Designing an antibody Fv against a Paraburkholderia ethanolamine utilization protein

This site poses a mixed chemical problem: acidic side chains lie near aromatic and aliphatic ones, and much of the surface is loop. Carboxylates are costly to strip of water unless they receive a charged or hydrogen-bonding partner, while nonpolar patches need a cover of matching shape. The target is an ethanolamine utilization protein from Paraburkholderia, possibly a single domain of it, and the binder is an antibody Fv. All structures and outcomes here come from computer prediction, and none from measurement.

Target sequence: MEGAAVDVRFDSTHLFLDMSDGRAVSFPLDWFPVLQAATAAEREHLAISMDHQQLVWPEIDEDVNVPALLSFQSENAARSCDSPEGDFPASPPST

Starting design: VH: EVKLVESGGGLGQPGGSLRLSCATSGFTFDDDRFNWARQPPGKALEWLGFIKQSGPIVTTEYSASVKGRFTISRDNSQGILYLQMNTLRAEDSATYYCARKQKFRGTYWGQGTSVTVSS VL: DVLMTQTPLSLPVSLGDQASISCRFSQSLESSKLSLLLEWYLQKSGQSPKLLIYKASNRASGVPDRFSGSGSGTDFTLKISRVEAEDLGVYYCFQRFESPYTFGGGTKLEIK

Backbone model:
Amino acid sequence: MEGAAVDVRFDSTHLFLDMSDGRAVSFPLDWFPVLQAATAAEREHLAISMDHQQLVWPEIDEDVNVPALLSFQSENAARSCDSPEGDFPASPPST
Amino acid sequence: EVKLVESGGGLGQPGGSLRLSCATSGFTFDDDRFNWARQPPGKALEWLGFIKQSGPIVTTEYSASVKGRFTISRDNSQGILYLQMNTLRAEDSATYYCARKQKFRGTYWGQGTSVTVSS
Amino acid sequence: DVLMTQTPLSLPVSLGDQASISCRFSQSLESSKLSLLLEWYLQKSGQSPKLLIYKASNRASGVPDRFSGSGSGTDFTLKISRVEAEDLGVYYCFQRFESPYTFGGGTKLEIK
């Protein structure tokens, strides 16, 4: 897999994901209701899984799957075309 | 009260398929984590996977033992969780449980449904 | 996969004894917060598992205070100060910090 999550940063409206390949990717914070409701201190207590695929906030019992997040963002950008998948938010590949 | 009821268990054939359902009630079917686990007769519990929704993002995860063969899905309008079991094997014989995890304290298990795959 | 080594596999006791069950991860994690996602379950014969302990040390609702959990890092312990008949069954530790999630192998608490 390309790029592993190495850090997470926040501002008042976005989550910023720093990748090992040098990319920085941003996401609206309101996609993450639990993180949006958390204090700044709670957001800072992040653990990244050993395979770098999960972001975990153990103190607030929240986690984010990095591949699913990136896939959702990419699929939404692609939905401006004539795709029937445009009716639903992207799901992670299930099969 | 929170309830989860598994159904759809029974006899399966090796290489065949079964679909398990988990009917849920007593809570809002929304931003929660739902797990499937199984227990072969006389053996330890084994976690199989989860489906989680966070805002618009839906995530599934699977154990190595079922990845690529089993699929977890949800129907929010009906409040039903599914476990699609493909390419069945004799070692898939077990009692299957669904469980809701509502953060640290809210852990609710169904009664289980039995699956037997003839060898 | 993160493996949980749970000991003993069988724990024969007399009623009123203290019992102690151990759970150890096979892998070292860099985060000191693993204990927040460690749980203990009891499964009585013919029943679904029930949560006893969350966050390694917090008792779930309705769980008597004779149950206590402790530990950090990779080593965790469940203790029962005075075993009662309703405590008999199989105990499992469960980790949900690292996907795939894993149960320990179970400890059968039984009368000797």
């Amino acid at each position: 897999m390309e790029g592993a999550a190495v850090d997470v940063r926040f501002d008042s409206t976005h989550l910023f994901l720093d990748m090992s390949d040098g990319r920085a990717v941003s996401f609206p914070l309101d996609w993450f209701p639990v993180l949006q409701a958390a204090t700044a201190a709670e957001r800072e207590h992040l653990a990244i899984s050993m395979d770098h695929q999960q972001l975990v906030w153990p103190e607030i019992d929240e986690d984010v799957n990095v591949p699913a997040l990136l896939s959702f963002q990419s699929e939404n950008a692609a939905r401006s075309c004539d795709s029937p998948e445009g009716d639903f938010p992207a799901s992670p590949p299930s099969t | 009260e929170v309830k989860l009821v598994e159904s759809g268990g029974g006899l399966g054939q090796p290489g065949g398929s079964l679909r398990l359902s988990c009917a849920t009630s007593g809570f809002t079917f929304d931003d929660d984590r739902f797990n499937w686990a199984r227990q072969p007769p006389g053996k330890a519990l084994e976690w199989l996977g989860f489906i989680k929704q966070s805002g618009p993002i839906v995530t599934t995860e699977y154990s190595a033992s079922v990845k690529g063969r089993f699929t977890i899905s949800r129907d929010n309008s009906q409040g039903i969780l599914y476990l699609q079991m493909n390419t069945l094997r004799a070692e898939d014989s077990a009692t299957y449980y669904c469980a809701r995890k509502q953060k640290f304290r809210g852990t609710y298990w169904g009664q289980g449904t039995s699956v037997t795959v003839s060898s | 996969d993160v493996l949980m080594t749970q000991t003993p596999l069988s724990l024969p006791v007399s009623l009123g004894d203290q019992a102690s069950i151990s759970c150890r991860f096979s892998q070292s994690l860099e985060s000191s917060k693993l204990s927040l996602l460690l749980e203990w379950y009891l499964q009585k014969s013919g029943q679904s598992p029930k949560l006893l302990i969350y966050k390694a040390s917090n008792r779930a609702s309705g769980v008597p205070d004779r149950f206590s959990g402790s530990g950090s890092g990779t080593d965790f312990t469940l203790k029962i100060s005075r075993v009662e008949a309703e405590d008999l069954g199989v105990y499992y530790c469960f980790q949900r910090f690292e996907s795939p999630y894993t149960f320990g192998g179970g400890t059968k608490l039984e009368i000797k």

Numbering runs sequentially along each chain, without a standard antibody scheme. H: and L: mark the binder's heavy and light chains, and residues without a prefix belong to the target. Each variant is built on the running best and compared with it.

At the start, H:Arg33, H:Lys52, H:Lys103 and L:Arg96 form salt bridges with the acidic strand of Asp61, Glu62 and Asp63. H:Pro56 and H:Ile57 cover the helical residues Trp31 and Phe72, while the light chain lies along the target from Ala47 to Glu59.

L:L37F is predicted to impair binding severely. L:Leu37, in CDR-L1, rests against Pro58, but with phenylalanine there the model finds no reliable arrangement of the complex. A rigid ring may be too bulky for this space, though there are no trustworthy new contacts to confirm that. Leucine stays.

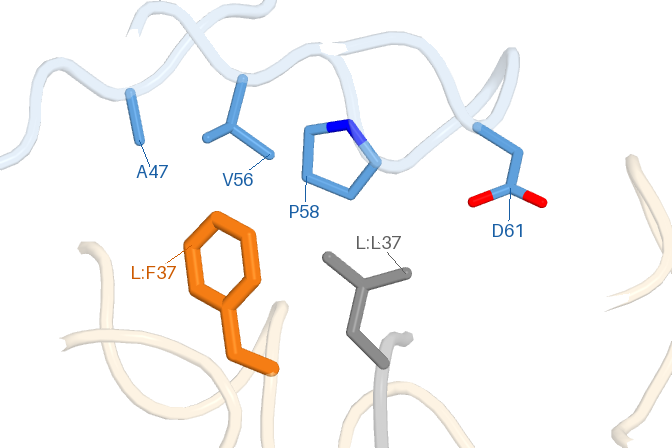
L:L37F near Ala47, Val56, Pro58 and Asp61, with the old side chain in gray, the new one in orange and target residues in blue. Only one of the repeated predictions is pictured each time, with dashes for its possible hydrogen bonds; a bond that most other predictions lack is treated as absent in the text.

H:T59A + H:K103R comes out ahead in the prediction and becomes the running best. In CDR-H2, alanine keeps threonine's contact with Asn65. In CDR-H3, arginine stays against Asp61 and reaches Val34, although lysine's salt bridge to Glu62 and hydrogen bond to the Asp61 backbone are absent from this model. H:Lys101 gains a salt bridge to Asp61, while L:Lys33 loses one to Glu59. Arginine's broad, charged tip plausibly suits this acidic and nonpolar boundary, but neither mutation can be credited alone.

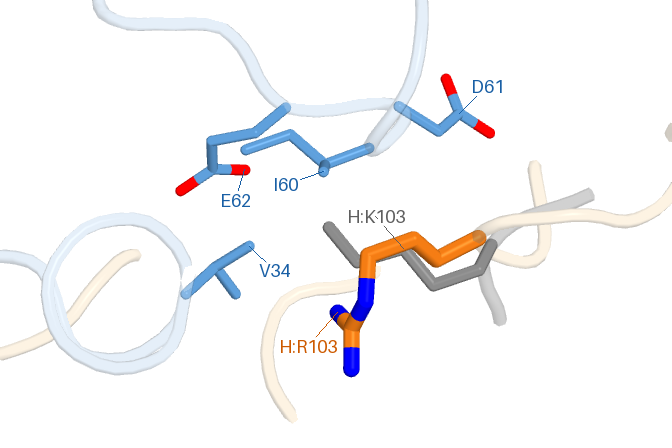
H:K103R beside Val34, Ile60, Asp61 and Glu62.

L:L29F leaves predicted binding about the same and is not kept. The CDR-L1 leucine touches Met50, whereas phenylalanine finds no lasting partner. L:Leu34 picks up Ala47 and Val56 as L:Phe97 leaves Ala47, Ile48 and Ser49, suggesting that the light chain can redistribute its contacts at little cost.

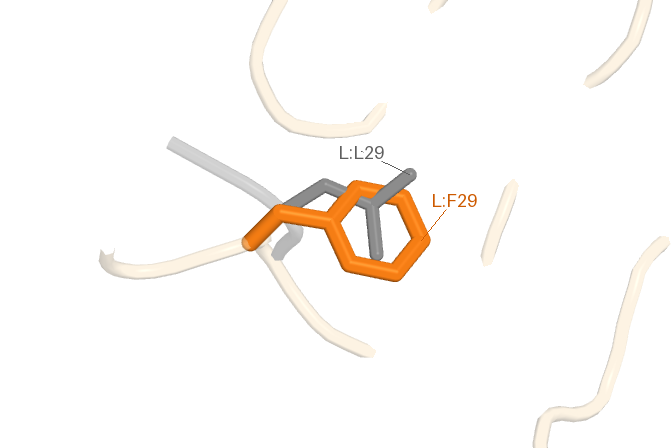
L:L29F, with the old binder laid onto the new pose and no target residue close enough to draw.

L:L36V also makes little difference in the prediction. The shorter CDR-L1 side chain gives up leucine's contact with Pro58, while L:Leu34 gains Ala47. That Pro58 contact seems dispensable, and the running best is unchanged.

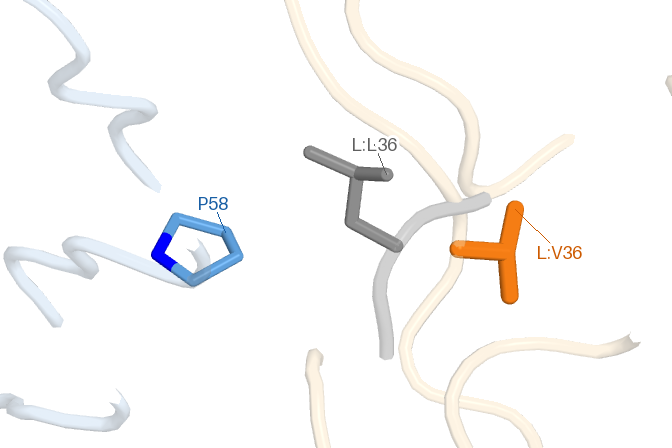
L:L36V next to Pro58.

H:S54N is predicted to strengthen binding and is carried forward. Serine in CDR-H2 only grazes Trp31, Pro33 and Glu62, whereas asparagine settles against Phe32, and nearby H:Ile57 gains Phe27. The longer amide probably fills out the edge of the aromatic patch while remaining polar enough for its acidic surroundings.

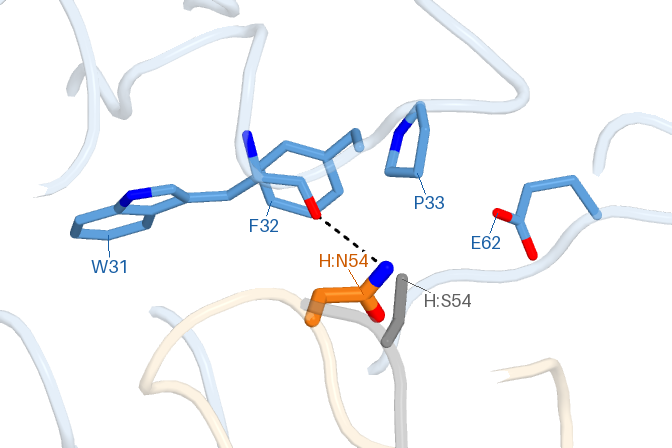
H:S54N among Trp31, Phe32, Pro33 and Glu62.

H:P56V + L:E98H comes out behind in the prediction and is dropped. Valine retains proline's contacts with Trp31 and Phe72. In CDR-L3, histidine touches Asp51 and removes a like-charge pairing with it, but gives up glutamate's contacts with Ser49 and Met50, including a hydrogen bond to the Met50 backbone. H:Asn54 trades Phe32 for hydrogen bonds to Glu62 and the Asp63 backbone, and H:Ile57 loses Phe27. Proline may help hold CDR-H2 in shape, but either mutation could be responsible.

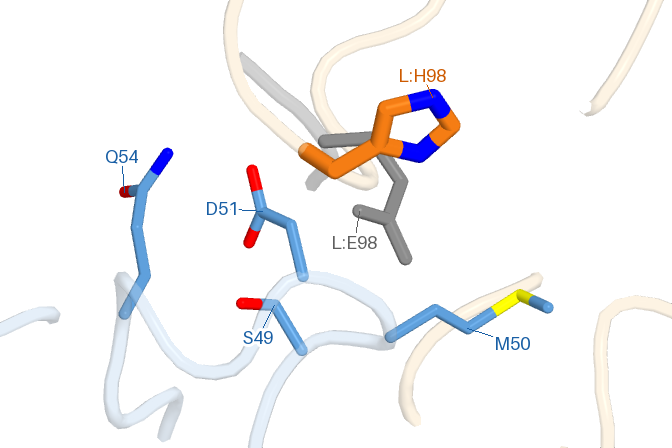
L:E98H near Ser49, Met50, Asp51 and Gln54.

H:A59T + L:R96H is predicted to weaken binding, so the running best stands. The restored threonine touches Ala68 as well as Asn65. In CDR-L3, histidine makes a hydrogen bond to Gln54 through its own backbone, but arginine's salt bridge to Asp61 is gone. Replacing a long cation with a shorter, mostly neutral ring is a plausible cause, although the threonine may contribute.

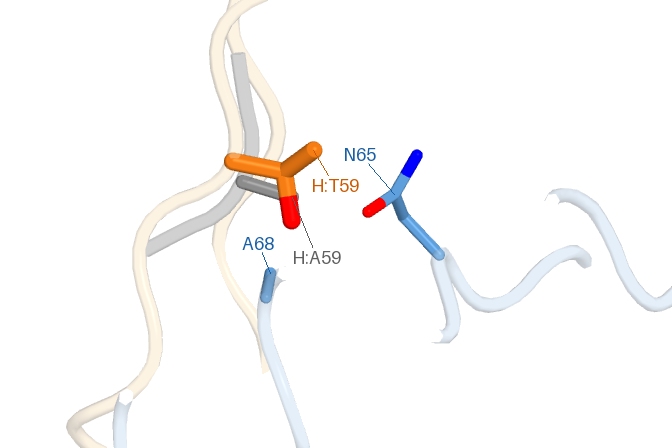
H:A59T beside Asn65 and Ala68.

H:D32E + L:S31D is predicted to improve binding and becomes the running best. Neither acid at H:32, in CDR-H1, holds a steady contact with the target. In CDR-L1, aspartate meets Ala47, where serine had no partner. L:Lys33 gains Leu46, L:Leu34 gains Ile48 and H:Lys101 presses closer to Asp61. L:Glu98 loses both its hydrogen bond to Met50 and its unfavorable approach to Asp51. A better seated CDR-L1 could explain the gain, but the two mutations are not tested separately.

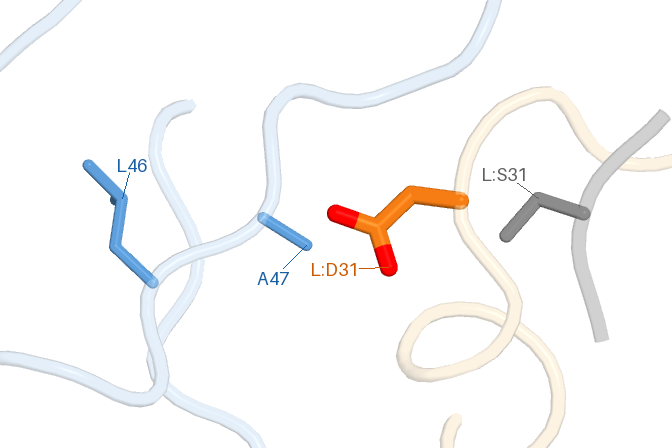
L:S31D near Leu46 and Ala47.

With H:F104G, predicted binding holds about level. The CDR-H3 phenylalanine lies against Ile60 and Asp61, and glycine keeps neither contact. Even a large side chain at the interface can apparently contribute little on balance. The mutation is not adopted.

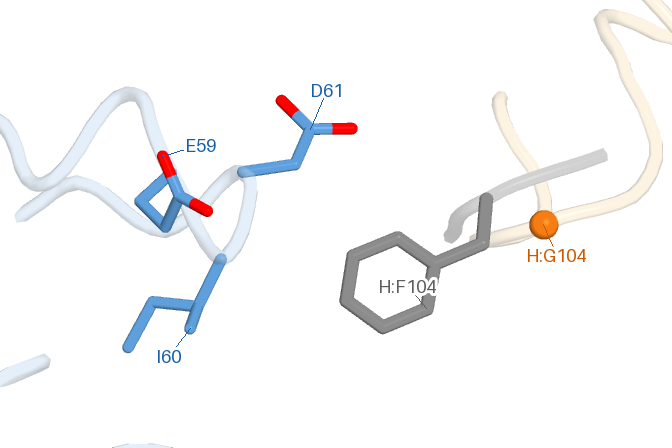
H:F104G alongside Glu59, Ile60 and Asp61.

L:L34I neither improves nor impairs predicted binding appreciably, and is set aside. Leucine in CDR-L1 spans Ala47, Ile48, Ser49 and Met50, while isoleucine has no steady contact, and its neighbors also loosen their hold. L:Phe97 moves onto Ala47, Ile48 and Ser49, which may compensate by covering much of the same loop.

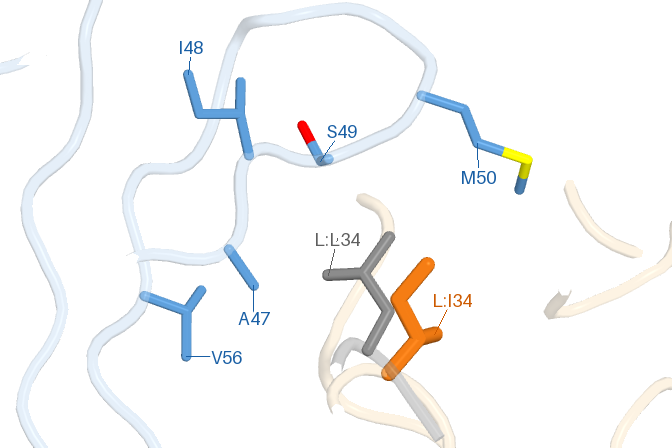
L:L34I near Ala47, Ile48, Ser49, Met50 and Val56.

H:R103D + L:L36N is predicted to impair binding and is discarded. In the running best, H:Arg103 touches Val34 and Asp61, hydrogen bonds to the Asp61 backbone and forms a salt bridge with Glu62. Aspartate merely brushes Asp61, and H:Lys101 loses its salt bridge there too. Asparagine at L:36 gives up Pro58. Since valine lost that contact harmlessly, charge reversal beside the acidic strand is the likelier cause.

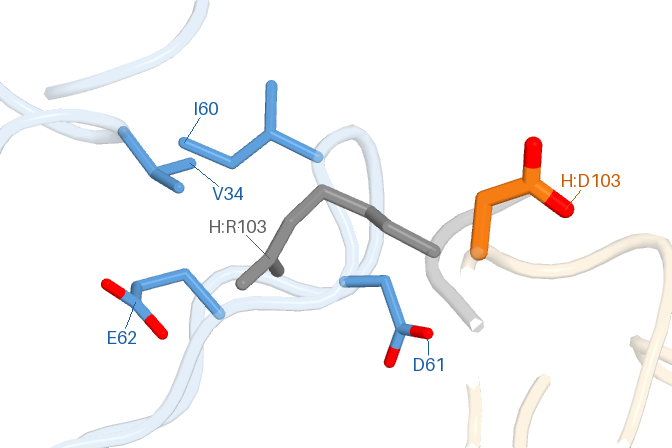
H:R103D with Val34, Ile60, Asp61 and Glu62.

H:N54K + H:F104I comes out roughly even in the prediction and is not retained. Lysine keeps asparagine's contact with Phe32 and adds a salt bridge to Glu62 and a hydrogen bond to the Asp63 backbone, but H:Lys52 loses those same bonds. Isoleucine keeps Ile60 and lets go of Asp61, which H:Arg33 now engages. The added cation seems to displace an existing partner, so little is gained.

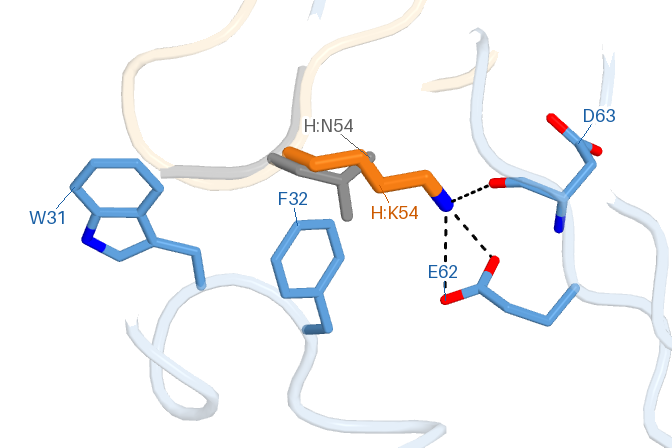
H:N54K among Trp31, Phe32, Glu62 and Asp63.

For L:S28H + L:K33R, both in CDR-L1, the prediction is essentially unchanged. Histidine, like serine, only skims Met50. L:Lys33 lies along His45, Leu46 and Ala47 and hydrogen bonds to the Leu46 backbone, while arginine touches and bonds to His45 instead. Either long donor seems able to find a backbone partner on this loop. The running best stays.

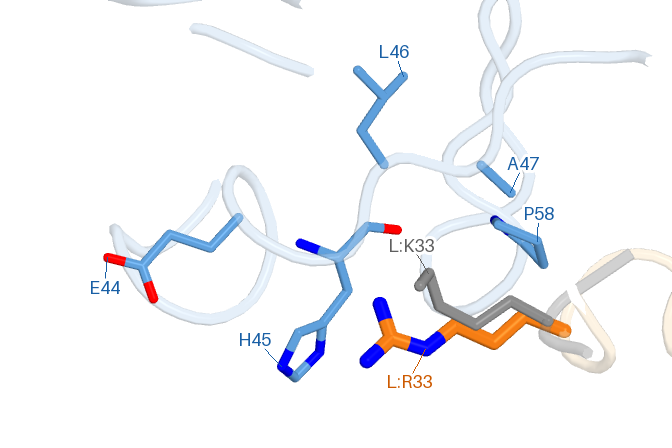
L:K33R near Glu44, His45, Leu46, Ala47 and Pro58.

H:I57V + L:F97M has no clear effect on predicted binding and is left behind. Valine loses Phe27 but still meets Trp31, Ala68, Leu69 and Phe72, preserving most of the nonpolar cover. In CDR-L3, methionine keeps phenylalanine's backbone-to-backbone hydrogen bond with Met50, an interaction that does not directly use the side chain.

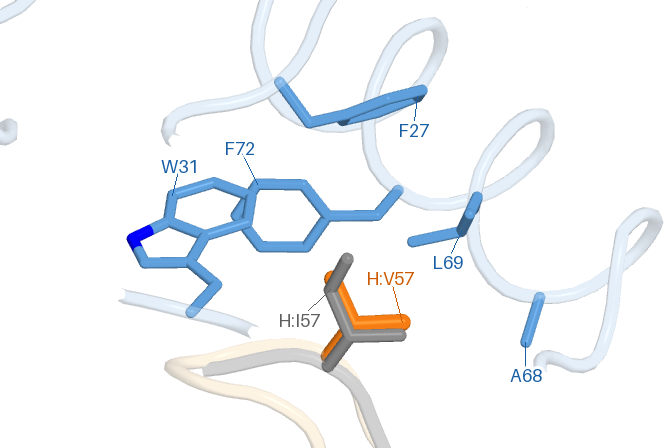
H:I57V against Phe27, Trp31, Ala68, Leu69 and Phe72.

H:F50H + L:L34V falls behind in the prediction and is not kept. In CDR-H2, histidine loses phenylalanine's contact with Gln54. Valine at L:34 only grazes Ala47 and Pro58 in place of leucine's hold on Ala47 through Met50, and neighboring CDR-L1 contacts fall away. Unlike with isoleucine, L:Phe97 is not seen taking over. Uncompensated loss of cover may matter, but so may the heavy-chain mutation.

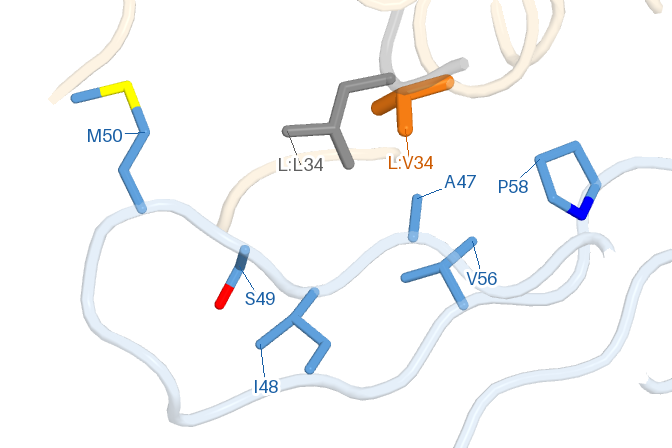
L:L34V near Ala47, Ile48, Ser49, Met50, Val56 and Pro58.

H:G55D + L:L36W is predicted to weaken binding sharply and is dropped. Aspartate in CDR-H2, like glycine, scarcely reaches Trp31. Tryptophan keeps leucine's Pro58 contact and adds Asp61, yet H:Lys101 loses close contact with Asp61, H:Asn54 with Phe32 and H:Ile57 with Phe27. The indole may crowd the acidic strand, or losing glycine's flexibility may distort CDR-H2; this pair cannot distinguish them.

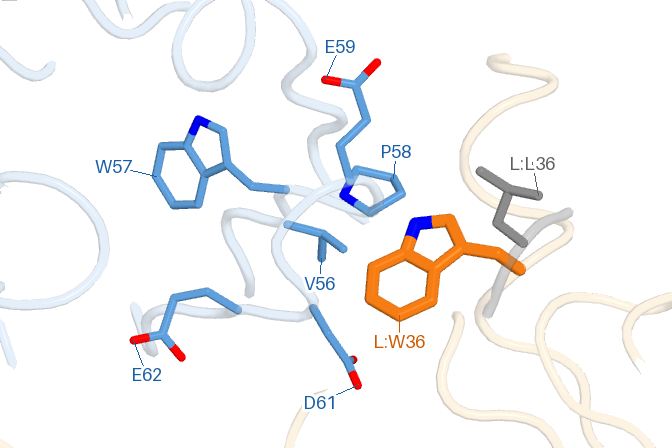
L:L36W with Val56, Trp57, Pro58, Glu59, Asp61 and Glu62.

L:L34Y + L:F97K is predicted to impair binding and is not adopted. Tyrosine shifts from leucine's stretch of Ala47 through Met50 to His45, Leu46, Ala47 and Pro58. Lysine loses the backbone hydrogen bond to Met50 and finds no steady partner, and other CDR-L1 contacts disappear. Changing both residues that can cover Ile48 and Ser49 may leave neither able to compensate.

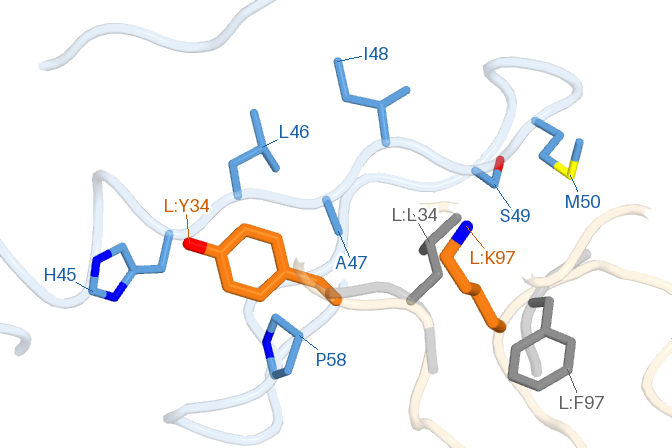
L:L34Y + L:F97K beside the loop from His45 to Met50, and Pro58.

The best design overall carries H:D32E + H:S54N + H:T59A + H:K103R + L:S31D. It comes out far ahead of the start in the prediction, with a confidently modelled interface.

Final design: VH: EVKLVESGGGLGQPGGSLRLSCATSGFTFDDERFNWARQPPGKALEWLGFIKQNGPIVATEYSASVKGRFTISRDNSQGILYLQMNTLRAEDSATYYCARKQRFRGTYWGQGTSVTVSS VL: DVLMTQTPLSLPVSLGDQASISCRFSQSLEDSKLSLLLEWYLQKSGQSPKLLIYKASNRASGVPDRFSGSGSGTDFTLKISRVEAEDLGVYYCFQRFESPYTFGGGTKLEIK

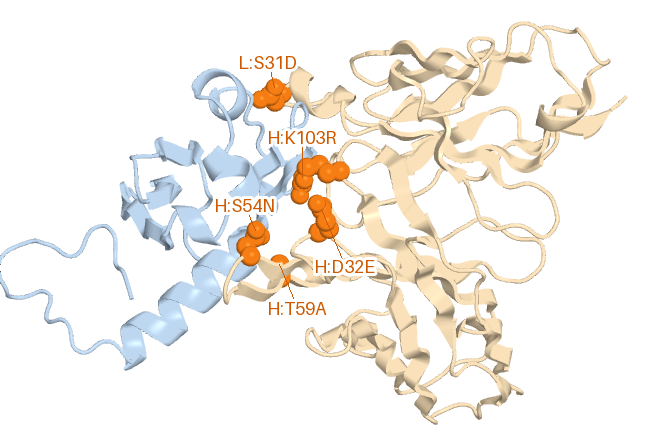
The whole final complex, with the target in pale blue, the binder in pale orange and side chains that differ from the start as orange spheres.

The predictions favor cations around the acidic strand: L:Arg96 and H:Lys101 at Asp61, H:Lys52 and H:Arg103 at Glu62, and H:Arg33 at Asp63. Variants that remove the positive charge at L:96 or H:103 fall behind, though each carries a second mutation, and an extra lysine at H:54 brings no clear gain. At the aromatic patch, they favor H:Pro56 and a branched aliphatic residue at H:57 over Trp31 and Phe72, with asparagine rather than serine at H:54 to reach Phe32.

On the light chain, the predictions favor leucine at L:37 beside Pro58 and nonpolar cover for the loop around Ile48 and Ser49, supplied by L:Leu34 or L:Phe97, with L:Asp31 and a long donor at L:33 alongside. H:104 and L:29 appear tolerant. The clearest thing to avoid is phenylalanine at L:37. On the less certain evidence of paired mutations, the predictions also disfavor tryptophan at L:36, aspartate at H:55 or H:103, histidine at H:50, and lysine at L:97.